Mutational analysis of a nanobody against an AHSA1-like protein

The target was the Activator of Hsp90 ATPase AHSA1-like N-terminal domain-containing protein from Capsaspora owczarzaki.

Target sequence: MLRHDVQVAKQPRRGTRTEHERDVSAWATARLKAVLAALKHEDERVKIRVASVTTVEGEANIVFPRGKKRAGYEFAAKVKVEVTPAGASSAATGTLEFPYICDDVSNHAYEIKLVFADKAAQALLDDYRSVFLDAVRTQFYDELMLQ

Starting nanobody (VHH), numbered sequentially along the chain: QVQLVESGGGLVQAGGSLRLSCAASGNINIIESMGWYRQTPGSQRELVATIDDFVNLNAGNTNYVDSVKGRFTISGDNAKNTVYLQMSSLKPEDTAVYYCNLKAFLRYGIDLYEYWGQGTQVTVSS

The predicted pose of the binder on its target:
Amino acid sequence: MLRHDVQVAKQPRRGTRTEHERDVSAWATARLKAVLAALKHEDERVKIRVASVTTVEGEANIVFPRGKKRAGYEFAAKVKVEVTPAGASSAATGTLEFPYICDDVSNHAYEIKLVFADKAAQALLDDYRSVFLDAVRTQFYDELMLQ
Amino acid sequence: QVQLVESGGGLVQAGGSLRLSCAASGNINIIESMGWYRQTPGSQRELVATIDDFVNLNAGNTNYVDSVKGRFTISGDNAKNTVYLQMSSLKPEDTAVYYCNLKAFLRYGIDLYEYWGQGTQVTVSS
């Protein structure tokens, strides 16, 4: 058996040790990348998938002012997306950007920007913004709050 | 409990090829990186090849030590939590114990943990 379950060393440390603050930027960055990289959707109109995550940049911390948990976070993310309309022989590729995934955005309604050369594919993808928003809210933000 | 299962080592003549594989299992949430290191007696363990940003394989985040560039190719399958090292044009100086390395976040918590395989011997005869 070629196994080792040995905790030898931690690469990034837990966040800065202050009375009410924990830096979770390494985890949050990795989580957001994983959430975005796994995004896909298929129905009778379209197949949508993230081909790659081009950037995820930002910071996150958990604070407990007066014992009440809060997350502070600010991220920008960019992904390459492939859109295949029903019946099409090939995918259209373009960029989906979250310029501002931040704790100050009301109702987690993060802005999304789309840039495709194929404007019909862009318009089709625009009907599916909720696929991306729901994933970030439920798989990134909700998970961050569980930390 | 994280487990690393390595395979593919052995004895081969110079100029030959071997393919190593390493599969990770257990309570893993996110794999940050996987890769291969090697060690000869009397020396420190050294990097051979890694894939950083393992969830994002199409981004081309691979690193190689100079002595294996052009001869070794690292690749991954994130659905199987598995990394491969294709070793070609093998030389006697490639003889070493090869260790799988995993850096990952576990299912609960925010800490990044590092794990090592038990190692597999690669011997290249002249």

All structures and binding outcomes here are computed predictions, and experiments might show something different.

The first variant, L112E in the nanobody's CDR3, was strongly disfavored by the calculation relative to the starting design. L112 had rested against target Q11, and with glutamate in its place the nanobody could not be positioned reliably on the target. Exchanging a hydrophobic side chain for a charged one may have spoiled that contact, but there was no dependable structure to confirm it. The starting design remained the running best.

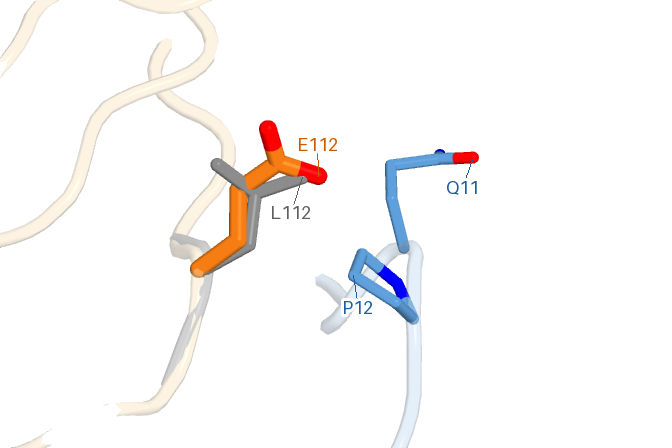
L112E near target Q11 and P12, with the variant laid onto the earlier pose, the old side chain in gray, the new one in orange and target residues in blue. These views use one predicted model apiece and draw its polar contacts as dashes; the text counts only contacts that most of the models share.

Predicted affinity decreased sharply with D111Q, at the neighboring CDR3 position. The aspartate had lain against target K10 and formed a salt bridge with it. Glutamine can make hydrogen bonds but carries no charge, so loss of the ion pair was a plausible cause, although the variant's binding geometry was uncertain.

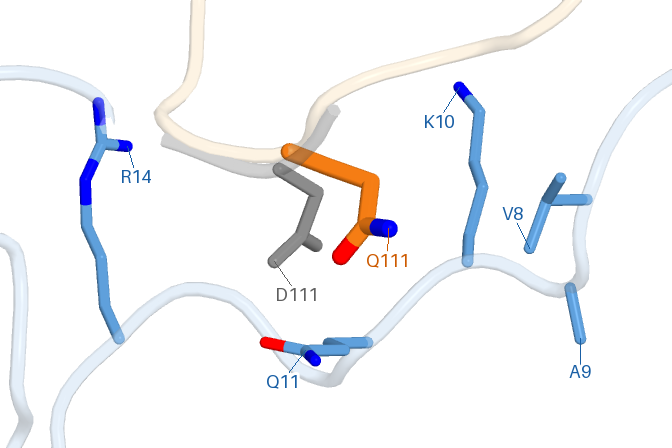
D111Q with target V8, A9, K10, Q11 and R14.

D111V was also expected to be a much weaker binder than the running best, and gave no trustworthy placement. Valine offers target K10 neither a charge nor a side-chain hydrogen bond. The similar results for a polar and a nonpolar replacement suggested that the negative charge mattered in the starting design.

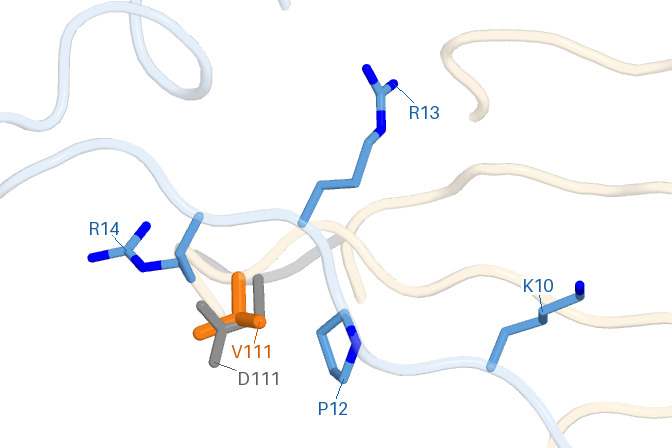
D111V with target K10, P12, R13 and R14.

In CDR1, N29I caused a large decrease in predicted affinity. The asparagine had made a hydrogen bond to target R31, which the hydrocarbon side chain of isoleucine cannot reproduce. That loss may have contributed, but the modelled complex was too uncertain to show what isoleucine did instead.

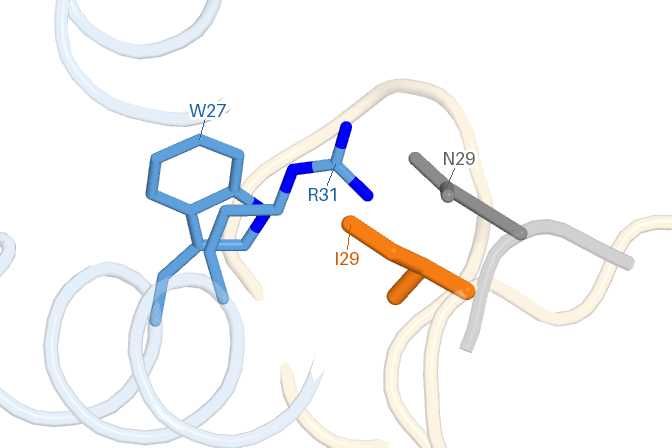
N29I beside target W27 and R31.

The calculation heavily disfavored N29F as well. An aromatic ring can in principle stack against an arginine such as target R31, yet no reliable binding mode emerged. Both hydrophobic replacements were consistent with the starting design needing a small polar side chain here.

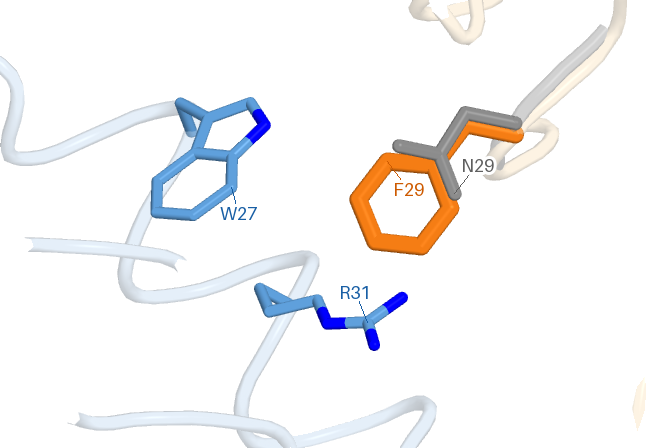
N29F laid onto the earlier pose, with target W27 and R31.

Back in CDR3, L112F was expected to bind far more weakly than the running best. Phenylalanine kept the hydrophobic character of the leucine that had touched target Q11, but the nanobody's position again became uncertain. Taken with L112E, this suggested that charge alone did not explain the sensitivity, and that leucine's size or shape suited the starting loop.

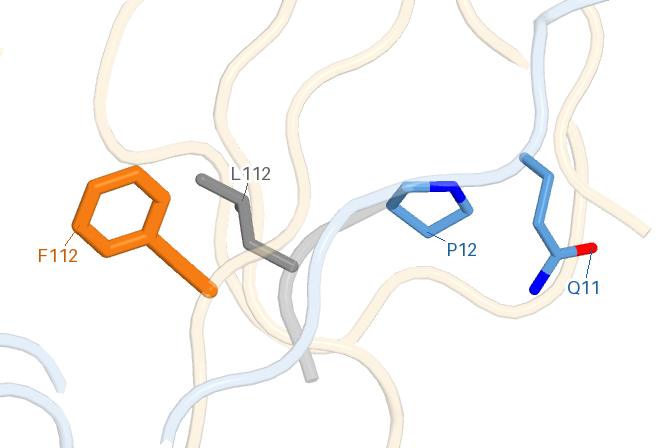
L112F near target Q11 and P12.

With I30L in CDR1, predicted affinity fell steeply. Nanobody I30 had sat against A30 and R31 on a target helix, whereas the contacts of the leucine could not be assigned with confidence. The two side chains have the same size and differ in where they branch, so the fit against this helix may have depended on isoleucine's branch close to the backbone.

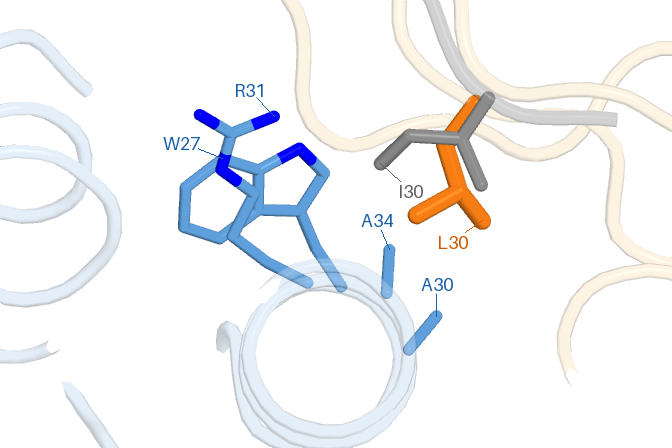
I30L with target W27, A30, R31 and A34.

Y108G in CDR3 was favored by the calculation and became the running best. Neither the tyrosine nor the glycine made a persistent contact with the target, so direct contacts at this position did not explain the gain. The nanobody shifted, however, bringing its I110 against target R22, while its D111 lost both the packing and the salt bridge with target K10. Removing a bulky ring and freeing the backbone may have let the loop settle differently. The K10 ion pair was evidently dispensable in this arrangement.

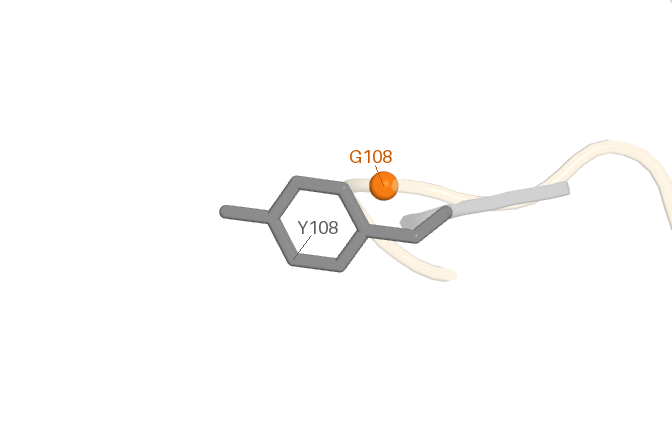
Y108G, with no target residue close enough to be drawn.

Adding the CDR2 mutation A59L to the Y108G design decreased predicted affinity. The alanine had only grazed target V53. Leucine brushed both S52 and V53 on that target strand without making firm contact, and the nanobody moved. The larger side chain may have nudged CDR2 out of position without finding a pocket to fill.

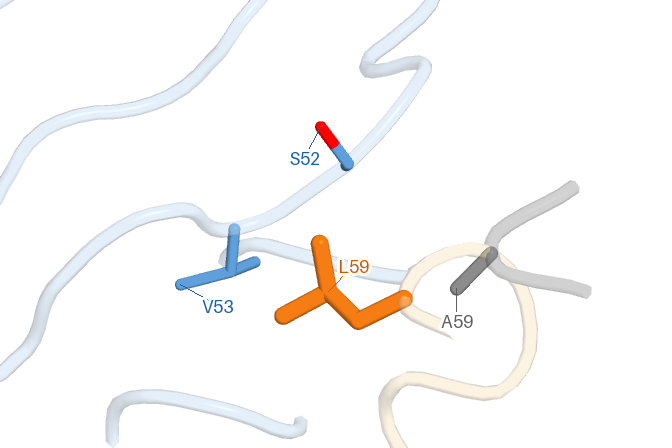
A59L next to target S52 and V53.

Predicted affinity increased when I110F was introduced into CDR3, making Y108G/I110F the running best. Isoleucine had contacted target R22, V24, W27 and Q147, and phenylalanine kept these while also reaching I62 and L144. As the pose adjusted, nanobody G108 and G109 gained backbone hydrogen bonds to target Q147. The ring probably filled this largely hydrophobic site more completely and held the adjacent backbone where it could bond.

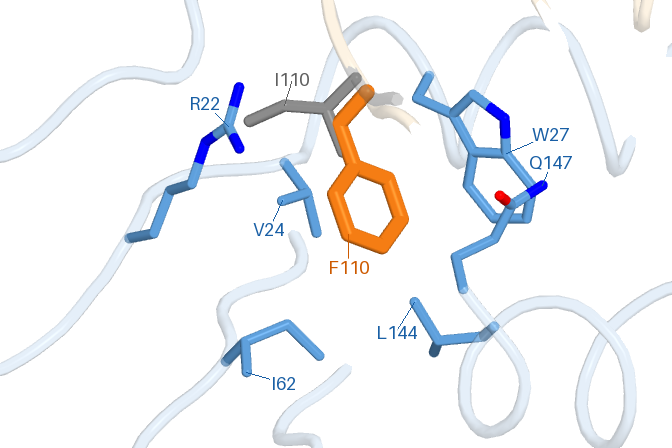
I110F among target R22, V24, W27, I62, L144 and Q147, with the old binder laid onto the new pose.

F110L, made on this running best, was expected to be a weaker binder. Leucine touched target R22, V24, W27 and Q147, as isoleucine had, but fell short of I62 and L144. The hydrogen bonds from the nanobody's G108 and G109 backbone to Q147 also disappeared as the pose changed. Hydrophobicity alone seemed insufficient without the reach of the ring.

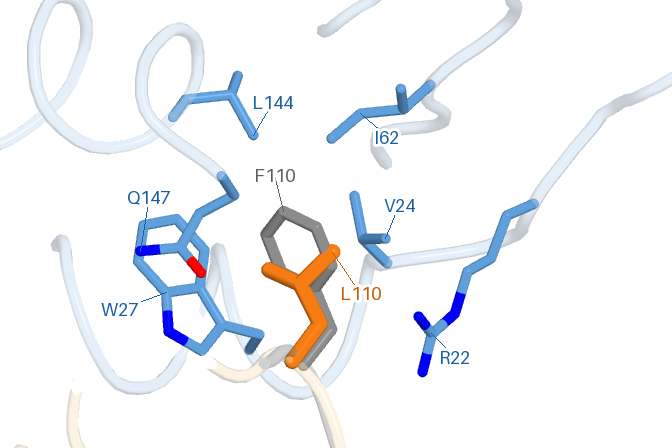
F110L among target R22, V24, W27, I62, L144 and Q147.

At the same position, F110P was strongly disfavored. Proline retained only target R22, V24 and W27, giving up I62, L144 and Q147. The nanobody shifted and lost the glycine hydrogen bonds to Q147, along with a salt bridge that its D111 made to target R22 in the running best. Proline is short and restricts the backbone, so it probably both underfilled the site and distorted the loop, which would account for a larger penalty than leucine's.

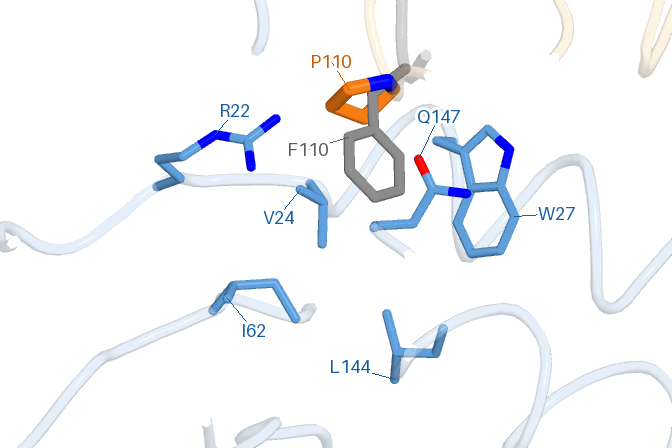
F110P with target R22, V24, W27, I62, L144 and Q147.

The CDR2 mutation V55I lowered predicted affinity. Valine had lain against K33 and A34 on the target helix, and isoleucine kept those contacts while adding target A30. The contacts therefore did not explain the decrease, although the extra methyl group may have crowded a surface that valine already fitted.

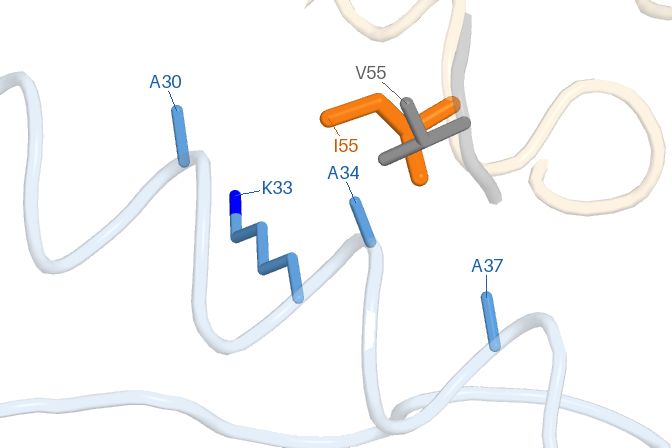
V55I against target A30, K33, A34 and A37.

L112E was then made on the Y108G/I110F background, where it left predicted affinity essentially unchanged and was not carried forward. The pose moved, but neither leucine nor glutamate had a lasting contact with the target. The same mutation had been very costly in the starting design, where L112 touched target Q11. The likely difference was that this part of CDR3 had since left the interface.

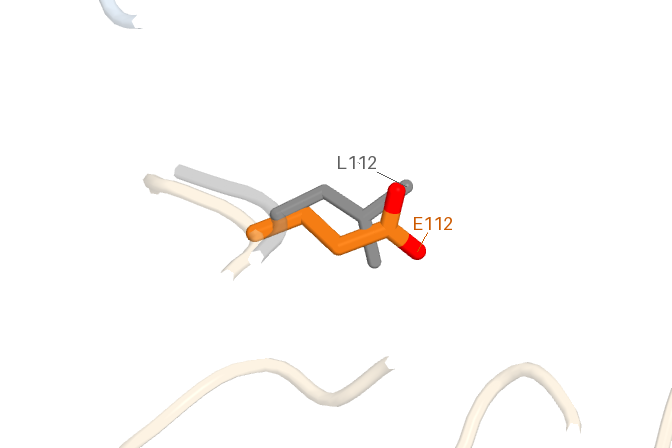
L112E, with no target residue near enough to appear.

The calculation was about neutral toward N58Q in CDR2, and the running best kept its asparagine. N58 had made a hydrogen bond to the backbone of target A51, whereas the longer glutamine only skimmed R49, A51 and S52. Either that bond contributed little, or the light contacts along the strand made up for it.

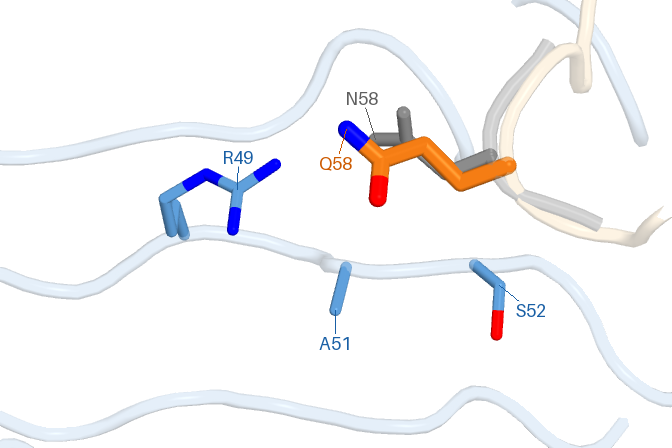
N58Q alongside target R49, A51 and S52.

F105M in CDR3 was expected to be a much weaker binder than the running best. Methionine touched the same target helix residues as phenylalanine, namely A26, W27 and A30, but nanobody F110 lost its contact with target I62. A flexible chain probably covered the helix less well than a flat, rigid ring, and the F105 ring may also have helped to seat F110.

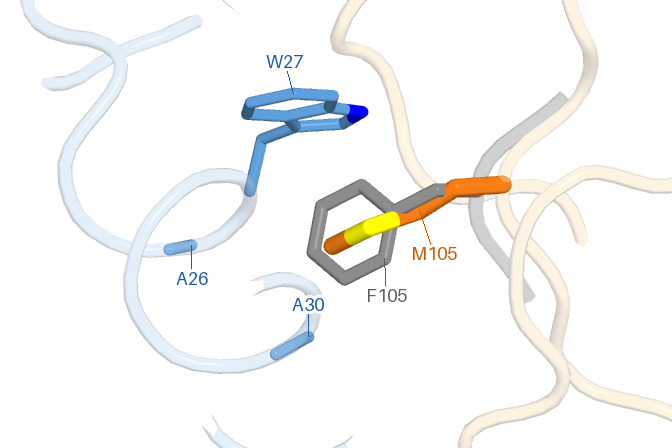
F105M against target A26, W27 and A30.

The best design overall was Y108G/I110F. The calculation favored it by a wide margin over the starting nanobody, and its interface was predicted with confidence.

Final sequence: QVQLVESGGGLVQAGGSLRLSCAASGNINIIESMGWYRQTPGSQRELVATIDDFVNLNAGNTNYVDSVKGRFTISGDNAKNTVYLQMSSLKPEDTAVYYCNLKAFLRGGFDLYEYWGQGTQVTVSS

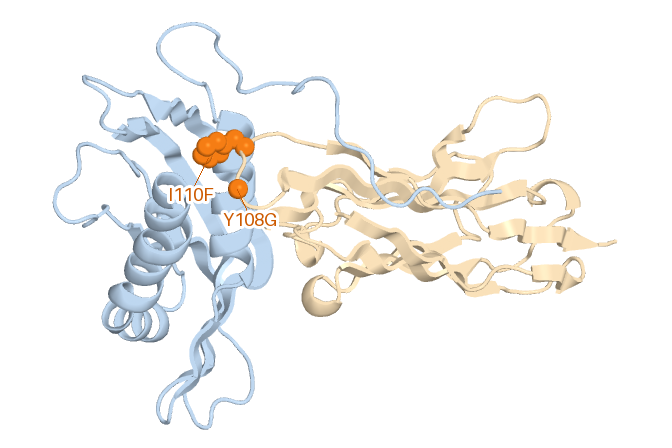
The whole final complex, with the target in pale blue, the nanobody in pale orange and the Y108G/I110F mutations as orange spheres.

The predictions favored a binder with aromatic CDR3 side chains around target W27. Nanobody F105 covered the helix at A26, W27 and A30, while F110 lay among R22, V24, W27 and Q147 and reached I62 and L144. Glycine was preferred to tyrosine at nanobody position 108, and with F110 present, the backbone of G108 and G109 bonded to target Q147. Compact branched side chains, nanobody I30 and V55, suited the target helix from A30 to A34.

Polar contacts completed the modelled interface. The acidic nanobody residues D53 and D111 paired with target K33 and R22, respectively, and N56 and N58 bonded to the target backbone at V53 and A51. D53 and N56 were never varied, and D111 only in the starting design, so their importance in the final complex was inferred from structure alone. Position 58 tolerated glutamine, and position 112 accepted glutamate once it was out of contact.

The predictions argued against aliphatic residues and especially proline at nanobody position 110, against methionine at 105, and against added bulk at 55 or 59. In the starting design they also disfavored leucine at 30, hydrophobic residues at 29 and uncharged ones at 111, though the two results for L112E showed that such preferences can change when the binding pose does.